# Engineering a nanobody against an HTH DNA binding domain protein

The target is an HTH DNA binding domain protein from unclassified Caudoviricetes.

Target sequence: MSKQTEIDKLKRRIETLVYENKFLKRENDRLVKKNERMRKKEEQRMKKAEEEEKKELAYFIKQQRTSLDLTRAELARSIGVSSSRLLNYEKGEGRLEGMKEVSEKINDFRKGKNKR

Starting nanobody, numbered sequentially along the chain: QVQLVESGGGLVQAGGSLRLSCAVSGRTSDLKAYGWFRQAPGKEREFVAGIVALYNLEYVADSAKGRFTISRDNAKNSVYLQMDSLKPEDTALYYCAAGEKSRFSGIAEPSEYNYWGQGTQVTVSS

In silico complex, binder last:
Amino acid sequence: MSKQTEIDKLKRRIETLVYENKFLKRENDRLVKKNERMRKKEEQRMKKAEEEEKKELAYFIKQQRTSLDLTRAELARSIGVSSSRLLNYEKGEGRLEGMKEVSEKINDFRKGKNKR
Amino acid sequence: QVQLVESGGGLVQAGGSLRLSCAVSGRTSDLKAYGWFRQAPGKEREFVAGIVALYNLEYVADSAKGRFTISRDNAKNSVYLQMDSLKPEDTALYYCAAGEKSRFSGIAEPSEYNYWGQGTQVTVSS
Repeated sequence: MSKQTEIDKLKRRIETLVYENKFLKRENDRLVKKNERMRKKEEQRMKKAEEEEKKELAYFIKQQRTSLDLTRAELARSIGVSSSRLLNYEKGEGRLEGMKEVSEKINDFRKGKNKR
Repeated sequence: QVQLVESGGGLVQAGGSLRLSCAVSGRTSDLKAYGWFRQAPGKEREFVAGIVALYNLEYVADSAKGRFTISRDNAKNSVYLQMDSLKPEDTALYYCAAGEKSRFSGIAEPSEYNYWGQGTQVTVSS
């Protein structure tokens, strides 16, 4: 096998590898962008769902206080939370976990009051 | 499809108690809210109590506040209405309802419920 034949064979291998590299790089870039779009879409969906849960919890908290004919200070004292935190929760402002906890305490307070 | 079957109705003297049960069957995974409604002859259907499955957010109508309690048993796919201190004006046909929306803000609205039972009669004598 001549040196020129070896050179020609290596040149064809180089050209093939350059083409494959370019293709794989484009595919990698495409997949990275697709994955980022999917991640952002899921993050947005989860954020929207959390906001809807907070809206319903805020409505529940305010409705229950009003139904019990209590001020925020009275309810806050009864369930062991600060008035300012309860106000924020009625506005839908707060951590979801804190709003869930207060909602459960309101349920327990109402049920205890009804049993008297 | 979802089916609701009420039970526990009957005749009771004023001051007495009854416990209504609602057995929920079929495709129950989509259900997010449950309610009890009642209708006396010649009157419109009236909300009594409801519960949103998410966080068990409960609401009892003013006419029943302090006397009626709604509860839910997930394992049995059942919803209950405990009725205490019954009055003649509680006499009505009681309906169980279930909805696919998780909306506490609309819990008292009949339009928020997709499925309805046939009703169980509660009669409170004086």

All structures here are modeled, so every effect on binding is a prediction rather than a measurement.

Trial 1. The binder receives L54K in CDR2 and F104S in CDR3, and it far outperforms the starting design in silico. The start has no reliable placement on the target. Now K54 lies against target E53 and forms a salt bridge with it, while S104 rests on target Y59 and makes backbone and side-chain hydrogen bonds to target E56. Both residues suit an acidic helical surface, though neither can be credited alone. This design becomes the current lead.

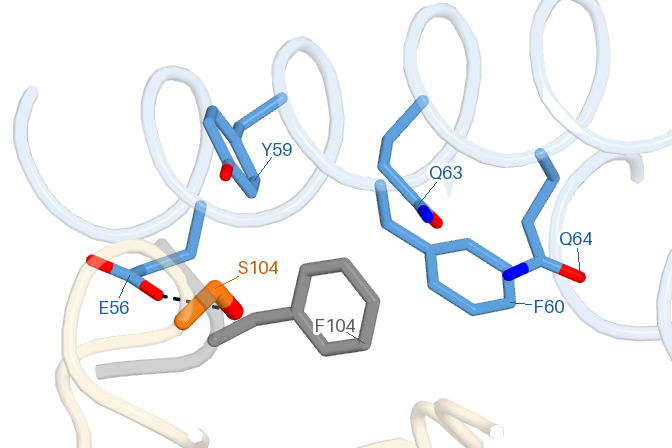
F104S is shown with target E56, Y59 and F60, with the old side chain in gray, the new one in orange and target residues in blue. Only one of the repeated predictions is pictured each time, with dashes for its possible hydrogen bonds; the text counts only contacts that most of the models share.

Trial 2. Y55D, in CDR2, is strongly disfavored by the calculation. In the current lead, the tyrosine hydrogen-bonds to target E53 and lies against target L57 and K100. With aspartate, the binder cannot be placed with confidence. Removing the ring and bringing a negative charge near target E53 probably both contribute. Y55 stays.

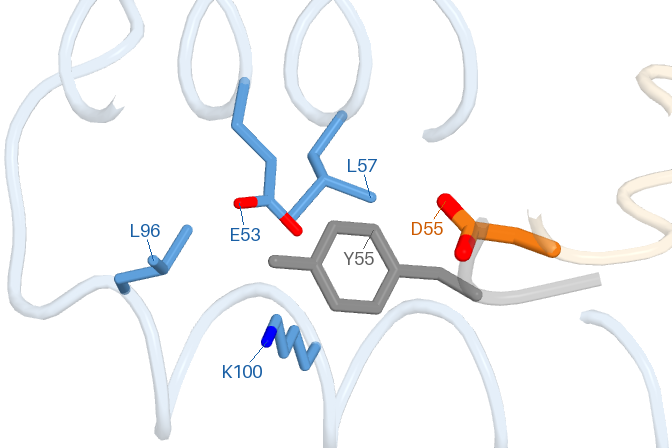
Y55D is shown with target E53, L57, L96 and K100.

Trial 3. The CDR2 edit E58L performs about as well as the current lead and is not adopted. Leucine keeps the backbone hydrogen bond to target Q64 and the packing against target N107. It gives up glutamate's salt bridges to target R110 and K111, and binder T69 loses contact with that lysine. These charge pairs seem to offer little net benefit, as is common on surfaces where water competes for them.

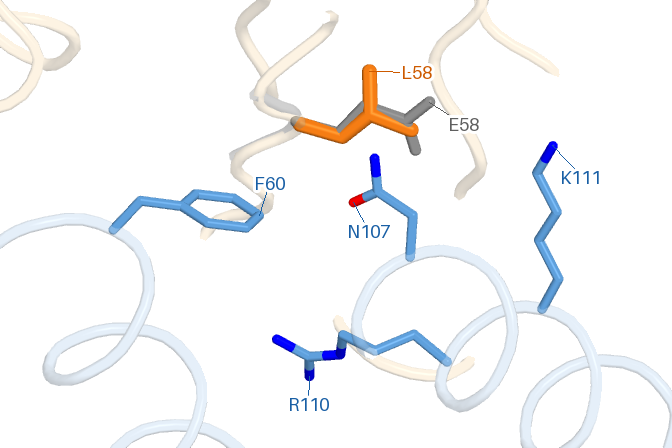
E58L is shown with target F60, N107, R110 and K111.

Trial 4. S105T adds a methyl group in CDR3 and makes no appreciable difference in silico. Serine and threonine both sit against target Y59, and the extra carbon finds no new partner. The current lead keeps S105.

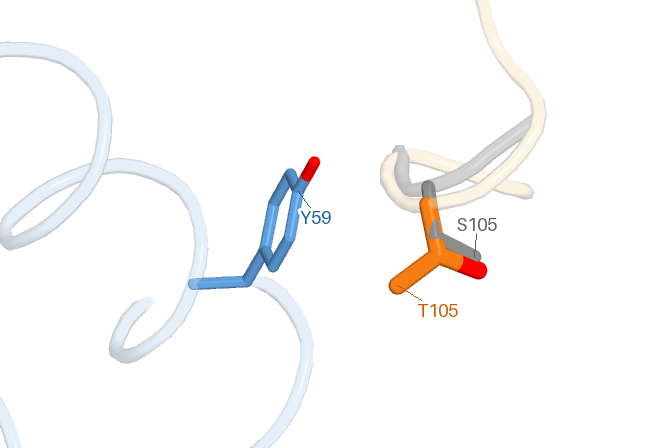
S105T is shown beside target Y59.

Trial 5. With Y55N, the design underperforms the current lead in silico. Asparagine only grazes target L57 and lacks tyrosine's contacts with target E53 and K100. The losses spread: binder N56 and E58 lose contacts with target N107, and binder T69 parts from target K111. Since asparagine is neutral, the result suggests that nonpolar bulk matters at position 55 apart from any effect of charge.

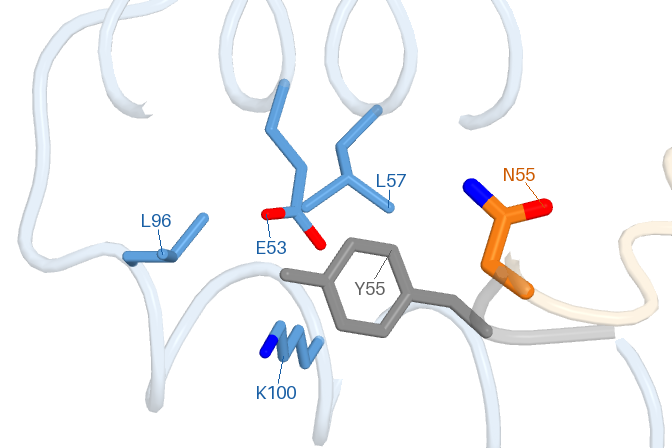
Y55N is shown with target E53, L57, L96 and K100.

Trial 6. The calculation is essentially indifferent to S102L in CDR3. Serine only brushes target E56, and leucine makes no lasting contact at all. The position appears to lie at the edge of the interface, where a hydrophobic side chain has little to cover. S102 is retained.

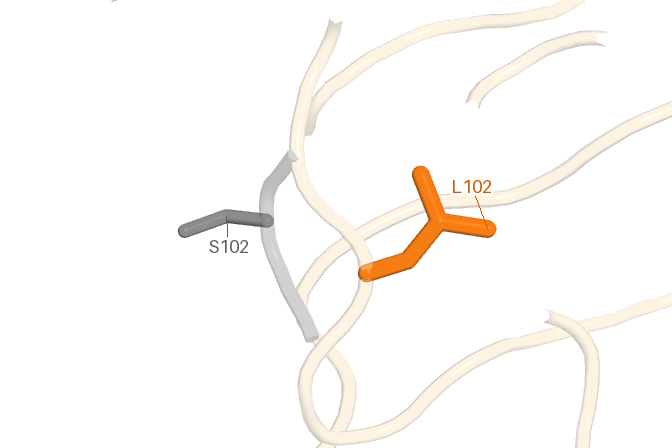
S102L is shown with the old binder overlaid on the new pose and no target residue near enough to draw.

Trial 7. Y55D and L57W, made together in CDR2, underperform by a wide margin in silico. In the current lead, binder L57 nestles against target L57 and F60, next to the contacts made by Y55. The variant has no dependable pose. Tryptophan may crowd this patch, but Y55D alone already has a similar effect, so L57W cannot be judged. Neither edit is kept.

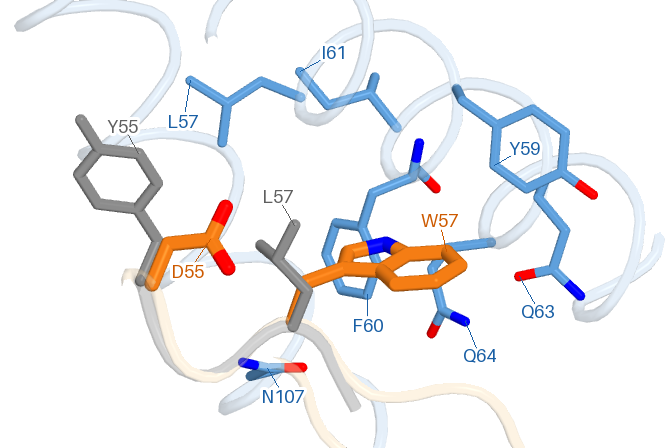
L57W and Y55D are overlaid on the earlier design's pose, with target residues including L57, F60 and N107.

Trial 8. The pairing of L57V in CDR2 with S104G in CDR3 is heavily disfavored by the calculation. The model again fails to settle on a complex. Valine may be too short to reach target L57 and F60 as leucine does, while glycine removes the hydroxyl that bonds to target E56 and may loosen the loop. The two effects cannot be separated, and both edits are dropped.

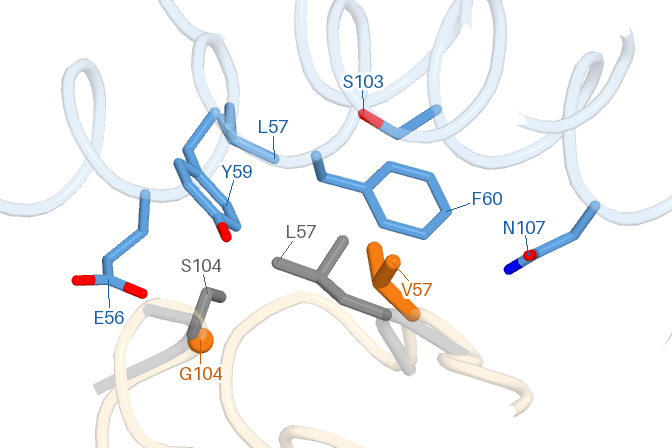
L57V and S104G are overlaid on the earlier design's pose, with target residues including E56, L57, Y59 and F60.

Trial 9. E58D shortens the side chain by one carbon and underperforms in silico. Aspartate keeps the backbone hydrogen bond to target Q64 and the salt bridge to target R110, but no longer reaches target N107 or K111. Binder N56 also loses its backbone hydrogen bond to target N107, and framework residue T69 loses target K111 and N114. Given that leucine is tolerated, reach toward N107 seems more important here than charge.

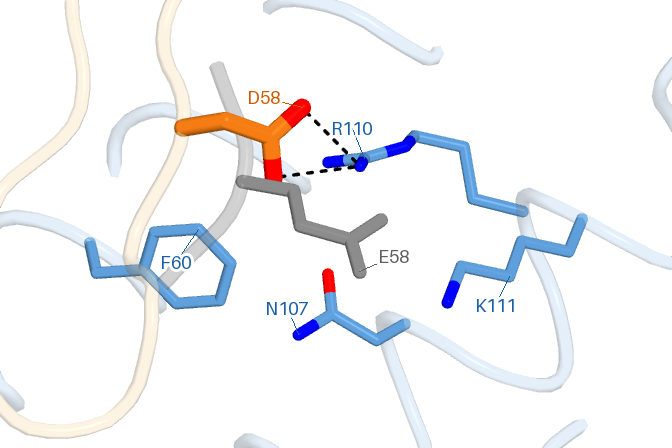
E58D is shown with target F60, N107, R110 and K111.

Trial 10. Y55L outperforms the current lead in silico. Leucine gives up tyrosine's hydrogen bond to target E53 but fits against target E53, E56, L57 and K100, while binder L57 loses its contact with target L57. Glutamate and lysine have nonpolar stems beneath their charged tips, and a branched aliphatic side chain may suit those stems better than a flat ring does. The edit is carried forward with L54K and F104S.

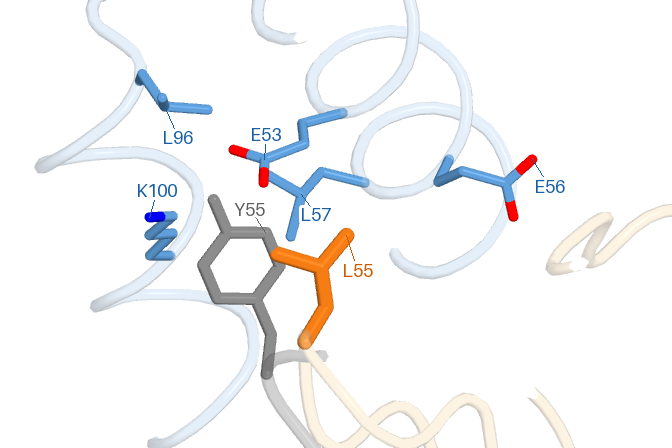
Y55L is shown with target E53, E56, L57, L96 and K100.

Trial 11. The calculation strongly disfavors S104D. Serine makes backbone and side-chain hydrogen bonds to target E56 and touches target Y59, whereas aspartate holds no persistent contact with the target. A hydrogen-bond donor has become a carboxylate facing another carboxylate, so repulsion from E56 is the likely cause. S104 stays.

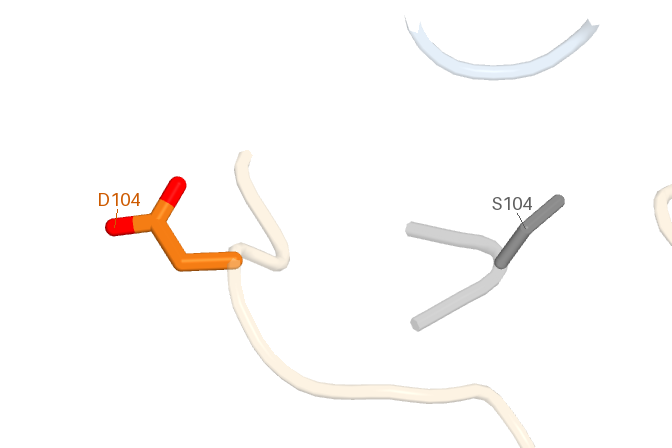
S104D is shown with the old binder overlaid on the new pose and no target residue near enough to draw.

Trial 12. Trimmed by L55A, the binder underperforms the current lead in silico. Where leucine spans target E53, E56, L57 and K100, alanine scarcely reaches target L57. Binder K54 and L57 regain packing against target E53 and L57, respectively, but this apparently does not compensate. Like the aspartate and asparagine variants, this one points to a need for a sizable hydrophobic side chain at position 55.

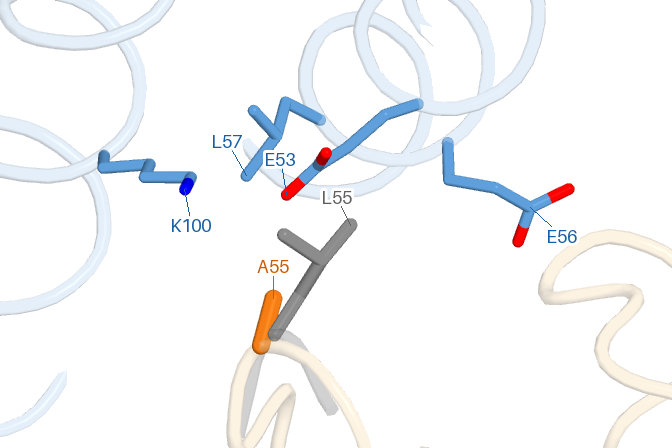
L55A is shown with target E53, E56, L57 and K100.

Trial 13. Y59N in CDR2 is combined with S104A in CDR3, and the design greatly underperforms in silico. Binder Y59 lies across target Y59, F60 and Q63, but asparagine only skims target Q63 and Q64. A104 preserves the backbone hydrogen bond to target E56 and the contact with target Y59, losing the bond made by serine's hydroxyl. Either loss could matter, and neither edit is kept.

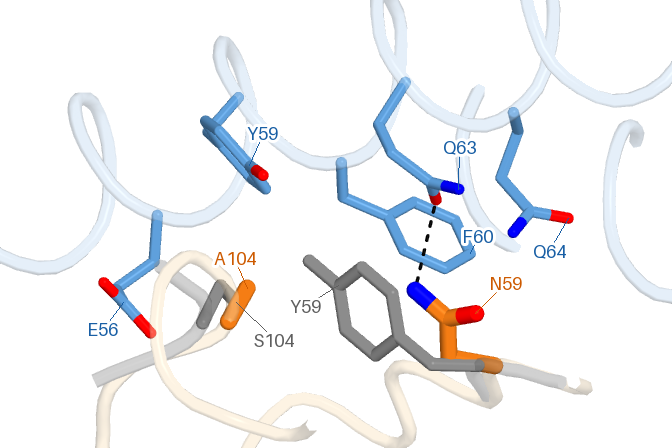
Y59N and S104A are shown with target E56, Y59, F60, Q63 and Q64.

Trial 14. S105N comes out about level with the current lead and is not adopted. Asparagine leans on target Y59 just as serine and threonine do, which suggests that this contact accepts a range of small polar side chains.

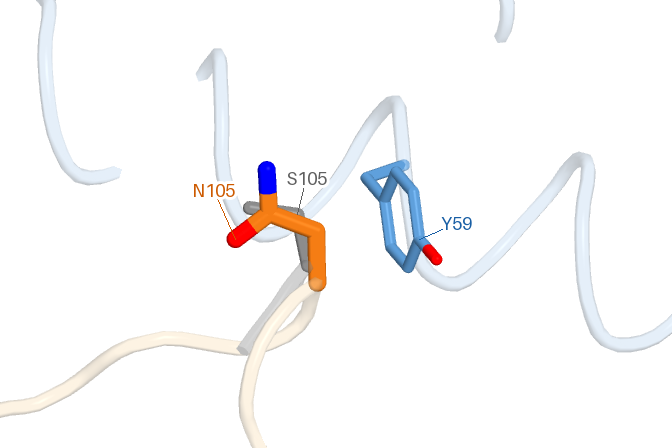
S105N is shown beside target Y59.

Trial 15. The binder edit Y59Q is sharply disfavored by the calculation. Glutamine still meets target Q63 but loses target Y59 and F60. Binder E58 and T69 also slip away from target N107 and K111, respectively. A flexible amide appears to be a poor substitute for a ring against this aromatic patch. Loss of that ring could also account for trial 13, although the effect of S104A alone remains unknown.

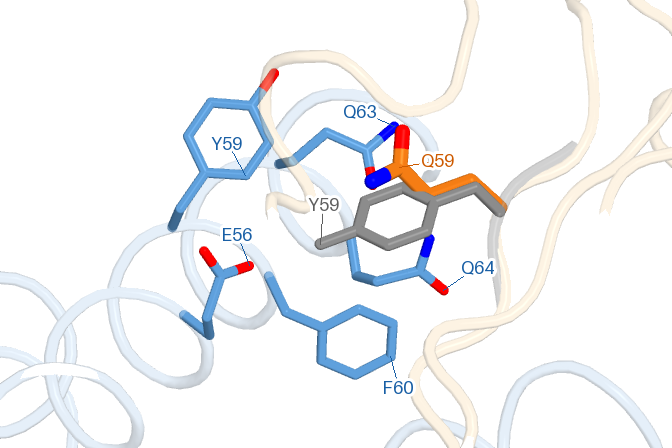
Y59Q is shown with target E56, Y59, F60, Q63 and Q64.

Trial 16. E58L, now made in a binder carrying L55, is favored by the calculation and joins the current lead. As in trial 3, leucine keeps the backbone hydrogen bond to target Q64 and the packing against target N107. The salt bridges to target R110 and K111 disappear, as does binder T69's contact with K111. The contacts do not explain the gain. The two backgrounds differ only by Y55L, so the value of this edit may depend on position 55.

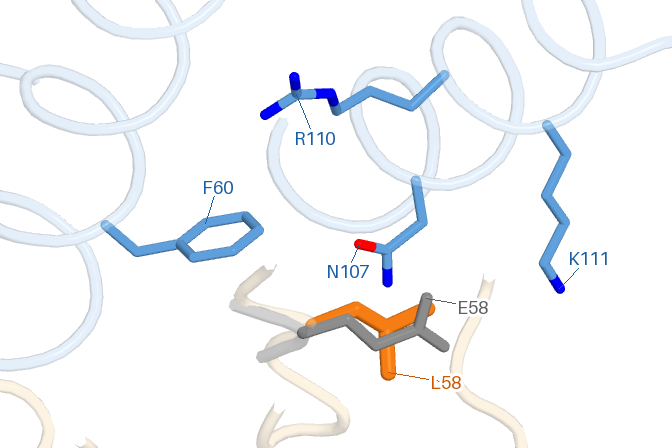
E58L is shown with target F60, N107, R110 and K111.

The best design overall carries L54K, Y55L, E58L and F104S. It far outperforms the start in silico, and its interface is predicted with moderate confidence.

Final sequence: QVQLVESGGGLVQAGGSLRLSCAVSGRTSDLKAYGWFRQAPGKEREFVAGIVAKLNLLYVADSAKGRFTISRDNAKNSVYLQMDSLKPEDTALYYCAAGEKSRSSGIAEPSEYNYWGQGTQVTVSS

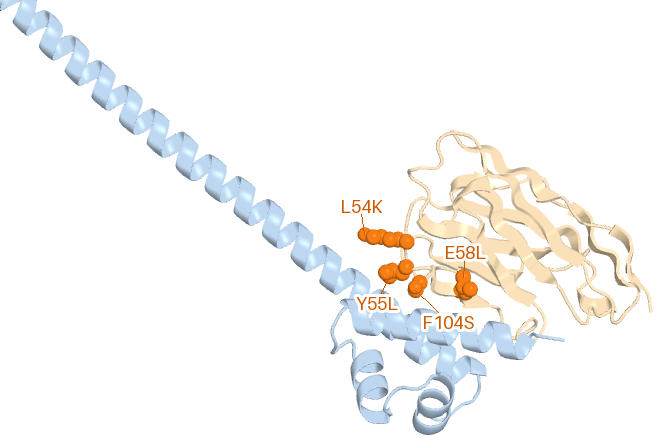
The whole final complex is shown with the target in pale blue, the binder in pale orange and the side chains that differ from the start as orange spheres.

Against this target, the predictions favor a largely hydrophobic CDR2 laid across the helices and flanked by polar contacts. Binder position 55 does best with leucine against target E53, L57 and K100, and position 59 with tyrosine against target Y59, F60 and Q63. Position 58 appears to need enough length to reach target N107, with leucine preferred over glutamate once L55 is present. Binder L57 covers target E56 and F60, though it is never varied alone.

On the acidic side of the site, the favored pairing is lysine at binder position 54, bridging to target E53, and serine at 104, hydrogen-bonding to target E56. The unedited binder residues N56, K65 and T69 add modeled hydrogen bonds: N56 to target E104 and N107, K65 to the backbone of target S67, and T69 to target N114. Binder positions 102 and 105 tolerate the edits tried without gaining from them. The predictions argue against aspartate at 55 or 104 near the target's glutamates, small side chains at 55, a shortened acid at 58, and an amide in place of the ring at 59.